# Designing a minibinder against a Streptomyces secreted protein/lipoprotein

The target was a secreted protein/lipoprotein from Streptomyces: MATAEVLAAYRQYLAEVTKAYARASTEGTDIEKYSSGAALATVQSETKAMNKAGQVTTGKPGSTPEVTAISLDRTVPKATITDCMDVSRWTLVDGATRKEVGLPTERLTRYVDVISVEKWRKQWIVIEEKPQERTC

The starting binder was: DEEEEFSLRELLYLLIRAYIYIVRDVEEVDEDELEALVDEIEKEIEELSEETRERLYRFLQKLYEIAIEAYGAHFPPFGLRSYFPRI

The two are predicted to dock like this:
């Protein structure tokens, strides 16, 4: 029950991230319903930078998440998701030309991501993503 | 809030944690210490009149709204996960 709710909230978060990056803006998204903390700050900052550069994304991330820890008997319940994030088909393009933007060759496109999730006001939300230097 | 409000305990938890992160400049917070601090402050609040507690709660809600906006803006993305790093 709780693990299913945590995974559903994470999927909603990723959907809102995908929308925000596709527009280079969080306006008109529900990202603030499904995130706060470092996770939200990162999306806001990255989309602002993308907007200034005239860049957006196309495609979407692949995700194979698993709840690897959960703590429910606390003032703020917590969970940890371990995900194999695949960004190989989620690309950055120039908004006007749609030409792909070159990215560093050392960029990992399929990597382990550790996600912190908390339950605020009965809603599970993503607080932080901690990508690992580890492929999957 | 439109559908759900934080409980007093949730609000205290989030505020104290934000304070610790920002003021102590740490990456992790001891959960048992945090819960104990929340307990301690909650007990102090229980000694106040109902009217004072209600006013305090509304003040804490406003403080939280300011704190969470400031806390979020405090974390630059270069030290956080970026899907599309640039050189």
């Amino acid at each position: 029950m709780a693990t299913a709710e945590v995974l559903a909230a994470y999927r909603q978060y990723l959907a809102e991230v995908t929308k925000a990056y596709a527009r280079a803006s969080t306006e008109g998204t529900d990202i603030e319903k499904y995130s706060s903390g470092a996770a939200l700050a990162t999306v806001q900052s990255e989309t602002k930078a993308m907007n200034k550069a005239g860049q957006v994304t196309t495609g979407k991330p692949g995700s194979t998440p698993e709840v690897t820890a959960i703590s429910l008997d606390r003032t703020v319940p917590k969970a940890t998701i371990t995900d194999c994030m695949d960004v190989s088909r989620w690309t950055l393009v120039d908004g006007a030309t749609r030409k792909e933007v070159g990215l560093p060759t050392e960029r990992l496109t399929r990597y382990v991501d550790v996600i912190s999730v908390e339950k605020w006001r009965k809603q599970w939300i993503v607080i932080e993503e901690k990508p690992q230097e580890r492929t999957c | 809030d439109e559908e759900e409000e934080f409980s007093l305990r949730e609000l205290l938890y989030l505020l104290i944690r934000a304070y610790i992160y920002i003021v102590r400049d740490v990456e992790e917070v001891d959960e048992d210490e945090l819960e104990a601090l929340v307990d301690e402050i909650e007990k102090e609040i229980e000694e106040l009149s109902e009217e004072t507690r209600e006013r305090l709660y509304r003040f804490l809600q406003k403080l939280y709204e300011i704190a969470i906006e400031a806390y979020g803006a405090h974390f630059p993305p270069f030290g956080l996960r970026s899907y599309f790093p640039r050189i």

Every structure and outcome described here was predicted by computation, and none was measured.

Step 1. E31Q replaced a glutamate in the binder's second helix that formed salt bridges with the target's Arg74 and Lys78. The modelled interface held about level, and the starting binder remained the working design. Glutamine still hydrogen-bonded to Arg74 and lay against it, suggesting that a neutral polar group could serve here.

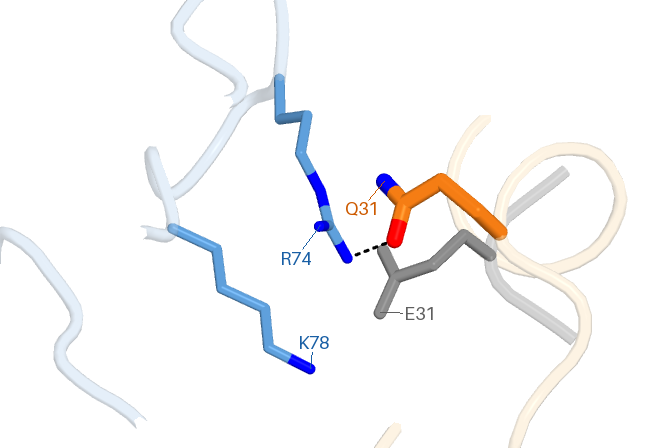
E31Q, with the old side chain in gray, the new one in orange, and target Arg74 and Lys78 in blue. Dashes in these pictures mark polar contacts in a single prediction; the text goes by what most predictions agree on, which may be fewer bonds.

Step 2. G72V changed a third-helix glycine that only grazed the target's Ala41. The modelled interface improved, and the replacement was kept. Valine rested against target Leu40 and Ala41, while binder Phe75 gained contact with target Gly37. The small hydrophobic side chain probably filled space that glycine had left empty.

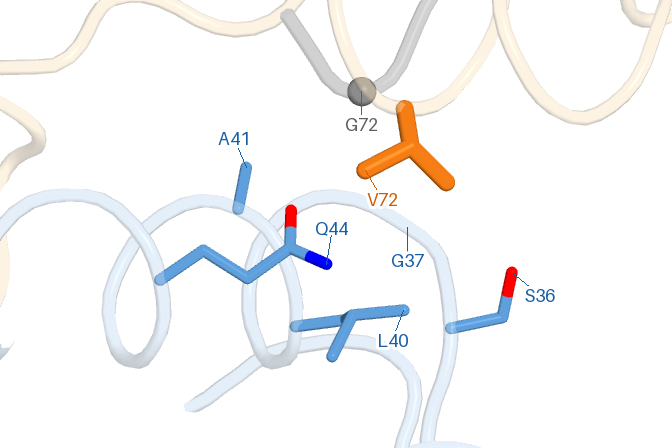
G72V beside target Gly37, Leu40 and Ala41.

Step 3. E35N+F75Y altered a second-helix glutamate, hydrogen-bonded to the backbone and side chain of target Thr75, and a loop phenylalanine lying on target Gly37 and Ala38. The modelled interface deteriorated, so both were dropped. Tyrosine preserved the ring's contacts, but asparagine lost the backbone bond, perhaps through its shorter reach. Other hydrogen bonds disappeared too, and either replacement could have been responsible.

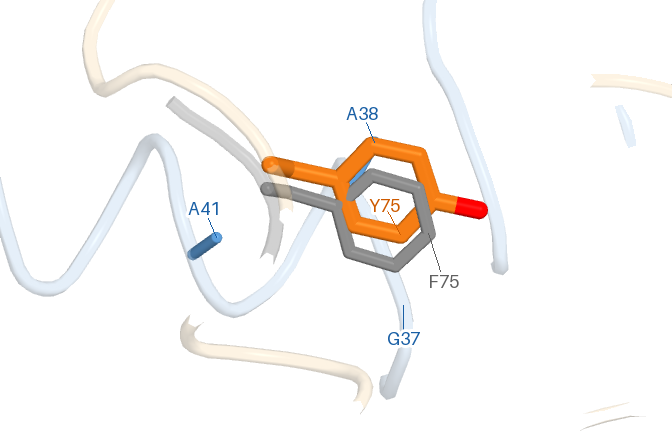
F75Y beside target Gly37, Ala38 and Ala41.

Step 4. L14F enlarged a first-helix leucine that leaned on the target's Trp120. The modelled interface deteriorated sharply, and leucine stayed. The variant could not be placed reliably on the target; possibly the rigid ring did not fit where the branched leucine had.

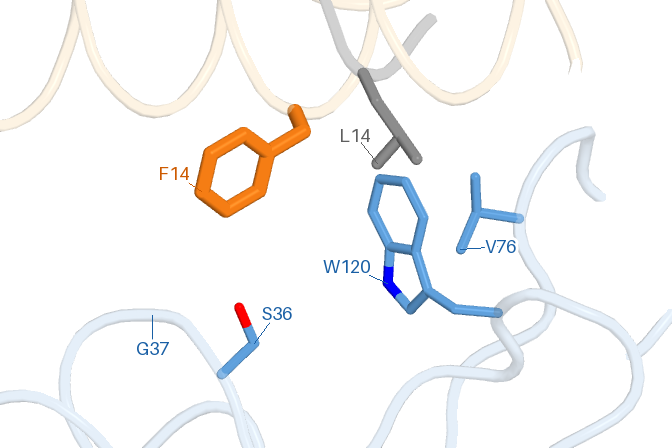
L14F with target Ser36, Gly37, Val76 and Trp120.

Step 5. E4W replaced a glutamate in the binder's opening loop whose backbone hydrogen-bonded to target Arg121. With the modelled interface essentially unchanged, the working design stood. Tryptophan merely brushed Arg121, so its large ring apparently found little to settle against.

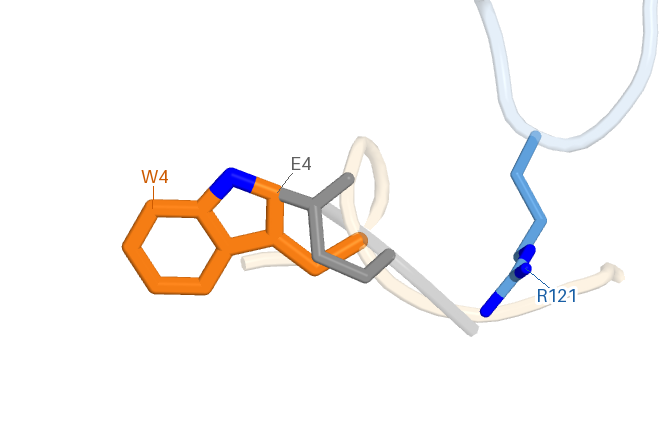
E4W near target Arg121.

Step 6. E4D+E31D shortened two binder glutamates: Glu4, with its backbone bond to target Arg121, and Glu31, at this point salt-bridged to target Lys78. The pair improved the modelled interface and entered the working design. Asp4 made only glancing contacts, but Asp31 bridged to both Arg74 and Lys78 of the target, and binder Asp32 and Glu35 also paired with Arg74. A better fit between acidic and basic patches seemed likely, although neither replacement was tested alone.

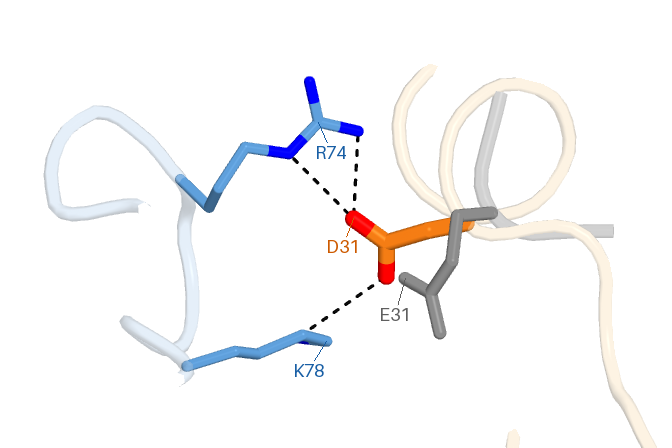
E31D with target Arg74 and Lys78.

Step 7. E5W+F84I changed loops at both ends of the binder. Glu5 had scarcely reached target Arg121, whereas Phe84 nestled among target Tyr21, Thr57, Trp90, Leu92 and Arg107. A large deterioration of the modelled interface followed, and the pair was discarded. No dependable binding arrangement emerged. Removing the ring from that largely hydrophobic pocket was the likelier cause, though Trp5 could have contributed.

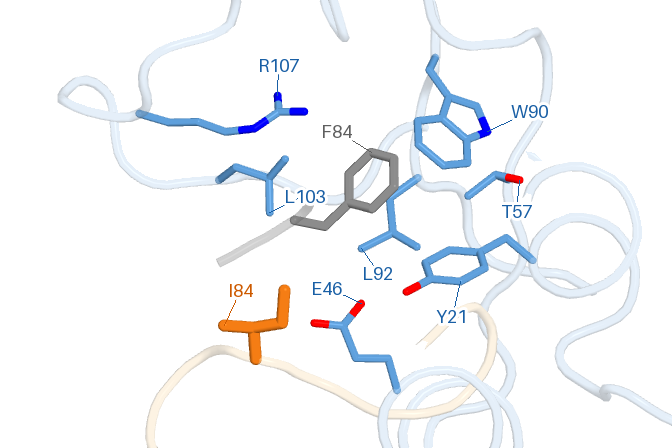
F84I, overlaid on the earlier pose, among target Tyr21, Thr57, Trp90, Leu92 and Arg107.

Step 8. Y71W exchanged a third-helix tyrosine that touched target Gly37. Here the modelled interface improved, and tryptophan was carried forward. It spanned target Ser36, Gly37, Trp120 and Ile127, while binder Tyr64 regained contact with Trp120. The broader ring probably extended the hydrophobic cluster around that target tryptophan.

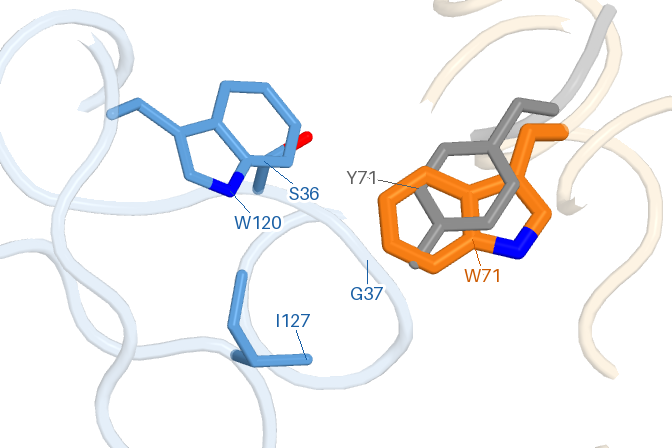
Y71W with target Ser36, Gly37, Trp120 and Ile127.

Step 9. Y13F+L14D altered first-helix neighbours. Tyr13 had lain against target Thr75 and Val76 and hydrogen-bonded to Lys78, while Leu14 contacted target Trp120. The modelled interface deteriorated greatly, and neither was retained. The binder's placement became uncertain. Putting a charge against Trp120 was plausibly costly, as losing the tyrosine hydroxyl may also have been.

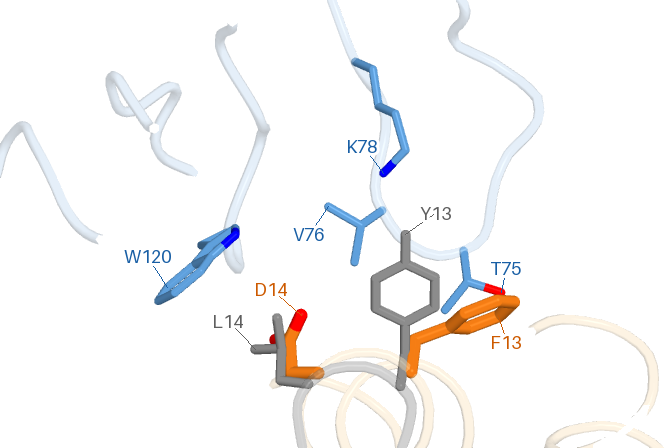
Y13F+L14D, overlaid on the earlier pose, with target Thr75, Val76, Lys78 and Trp120.

Step 10. R17H replaced a first-helix arginine that formed a salt bridge with target Glu118 but sat near the like charge of Lys78. The modelled interface deteriorated severely, so arginine remained. Histidine hardly reached Glu118. Being shorter and mostly uncharged, it presumably gave up more with the salt bridge than it gained by easing repulsion.

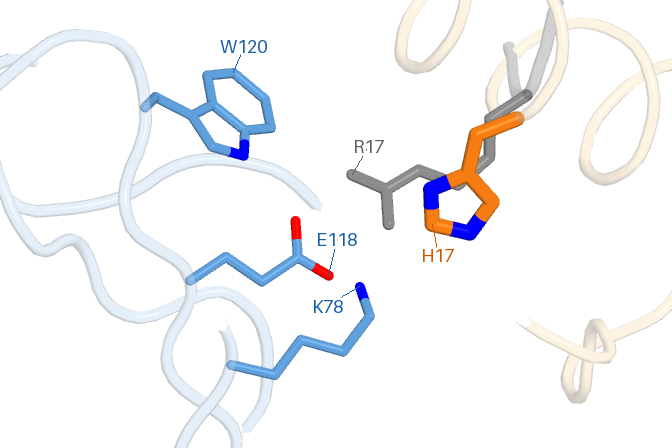
R17H with target Lys78, Glu118 and Trp120.

Step 11. E3L removed an opening-loop glutamate salt-bridged to target Lys122. This made no appreciable difference to the modelled interface and was not adopted. Leucine only skimmed Lys122, which suggested that this salt bridge near the chain's end contributed little.

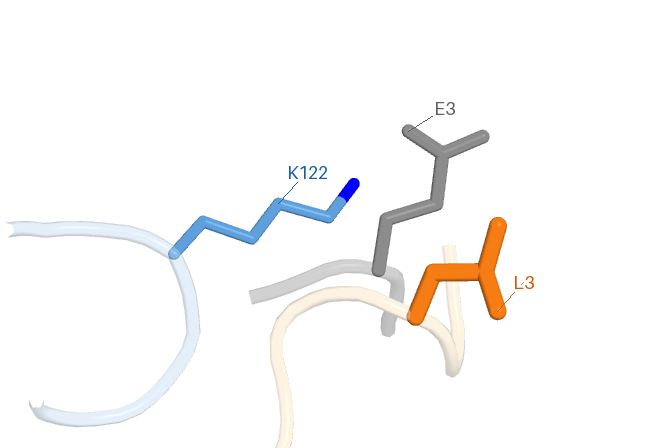
E3L near target Lys122.

Step 12. D4E+F6K changed the same loop, where Asp4 touched target Arg121 and Phe6 covered target Trp120 and Arg121. The modelled interface deteriorated steeply, and the working design was left as it was. The new contacts could not be trusted. Since glutamate had been tolerated at position 4 earlier, suspicion fell mainly on trading an aromatic ring for a positive charge beside Arg121.

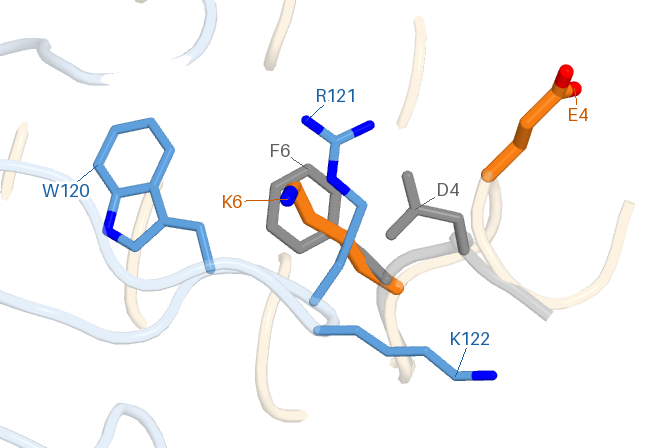
D4E+F6K, overlaid on the earlier pose, with target Trp120, Arg121 and Lys122.

Step 13. R9Y+E10D replaced first-helix Arg9, which touched and hydrogen-bonded to target Thr75, and Glu10, which grazed target Thr75, Lys119 and Arg121. Deterioration of the modelled interface was large, and both were set aside. The prediction offered no reliable position for the binder. Loss of arginine's flexible reach to Thr75 was one possible cause, but the two effects could not be separated.

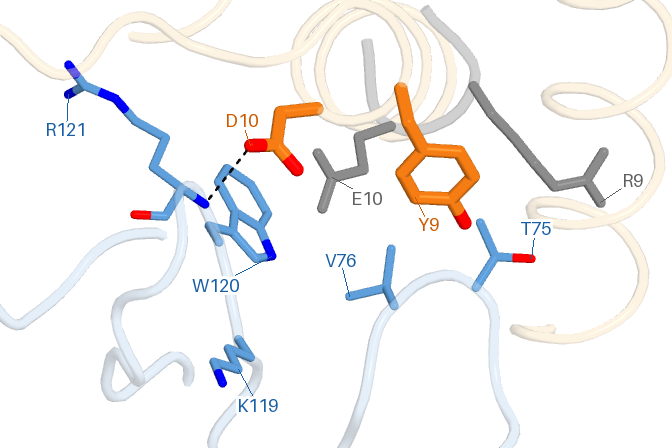
R9Y+E10D with target Thr75, Lys119 and Arg121.

Step 14. R9N+R81W replaced the same Thr75-bonded Arg9, along with binder Arg81 in the tail loop, which lay on target Thr42, Glu129 and Pro131 and salt-bridged to Glu129. The modelled interface deteriorated greatly, so both arginines stayed. Asn9 only brushed Thr75, and Trp81 made little contact with Thr42 and Pro131. Either lost polar interaction could have mattered, since asparagine lacks arginine's length and tryptophan its charge.

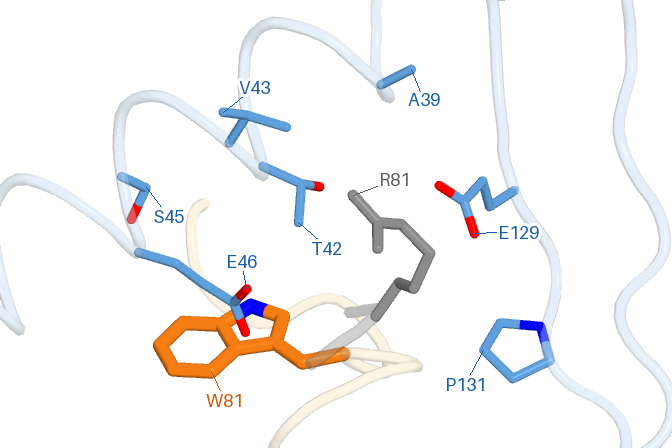
R81W with target Thr42, Glu129 and Pro131.

Step 15. Y13L+L14M changed binder Tyr13, which contacted target Thr75, Val76 and Lys78, and its neighbour Leu14, which met target Trp120. The pair was not kept, because the modelled interface deteriorated sharply. Met14 still touched Trp120, but Leu13 retained only Val76. The binder shifted, and its Arg9 and Glu35 lost their hydrogen bonds to Thr75, suggesting that one or both original residues helped align it with that target loop.

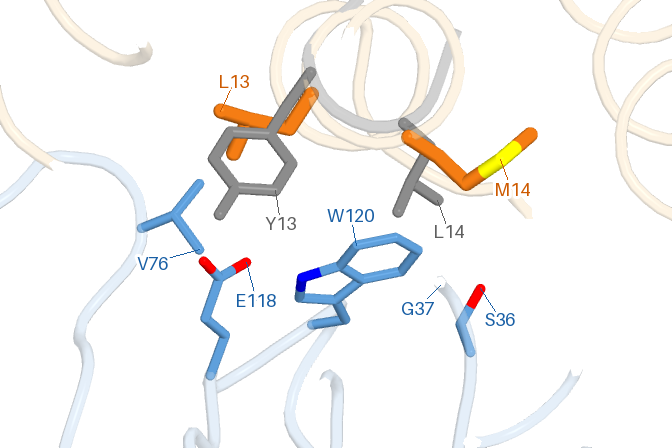
Y13L+L14M, with the old binder overlaid on the new pose, near target Val76, Glu118 and Trp120.

Step 16. F6Q replaced the opening-loop phenylalanine lying across target Trp120 and Arg121. The modelled interface deteriorated heavily, and phenylalanine was retained. No trustworthy placement was found. Together with step 12, this suggested that the site needed a broad nonpolar face that polar side chains could not supply.

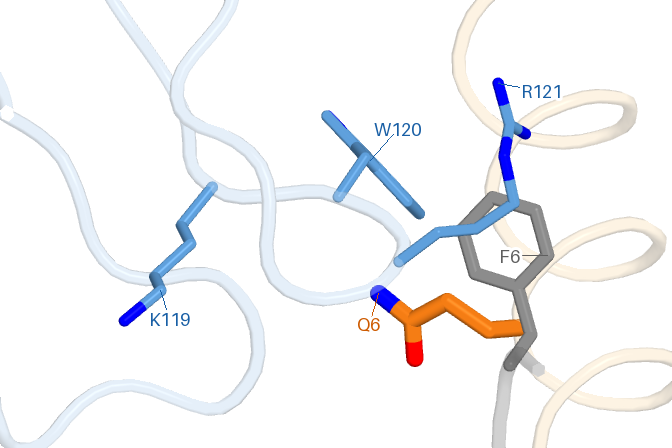
F6Q with target Lys119, Trp120 and Arg121.

The best design overall carried E4D+E31D+Y71W+G72V. Its modelled interface was greatly improved over the start and was predicted with confidence. Its sequence was: DEEDEFSLRELLYLLIRAYIYIVRDVEEVDDDELEALVDEIEKEIEELSEETRERLYRFLQKLYEIAIEAWVAHFPPFGLRSYFPRI

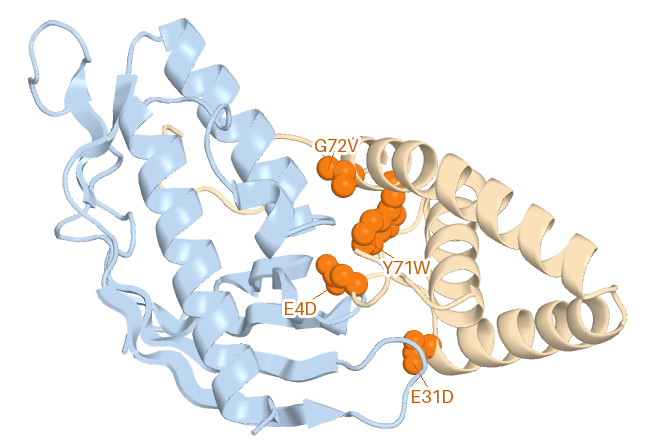
The final complex, with the target pale blue, the binder pale orange, and side chains differing from the start as orange spheres.

The predictions favored a binder that surrounded target Trp120 with nonpolar side chains: Phe6, Leu14, Tyr64, Ile68 and the broad ring of Trp71. Nearby, they favored a compact hydrophobe, Val72, against target Leu40 and Ala41. In the binder's tail, aromatic Tyr83 and Phe84 covered target Tyr21 and Trp90. The preferred polar arrangement set binder acids at 31, 32 and 35 opposite the target's Arg74 and Lys78 patch, and binder Arg17 and Arg81 opposite target Glu118 and Glu129. Binder Arg9 and Glu35 hydrogen-bonded to target Thr75, with binder Tyr13 alongside.

The clearest things to avoid in these models were a polar residue at binder position 6, phenylalanine at 14, and loss of the salt bridge at 17. Evidence for preserving positions 9, 13, 35, 81 and 84 came only from paired replacements, while hydrophobic side chains at 3 or 4 brought no predicted gain.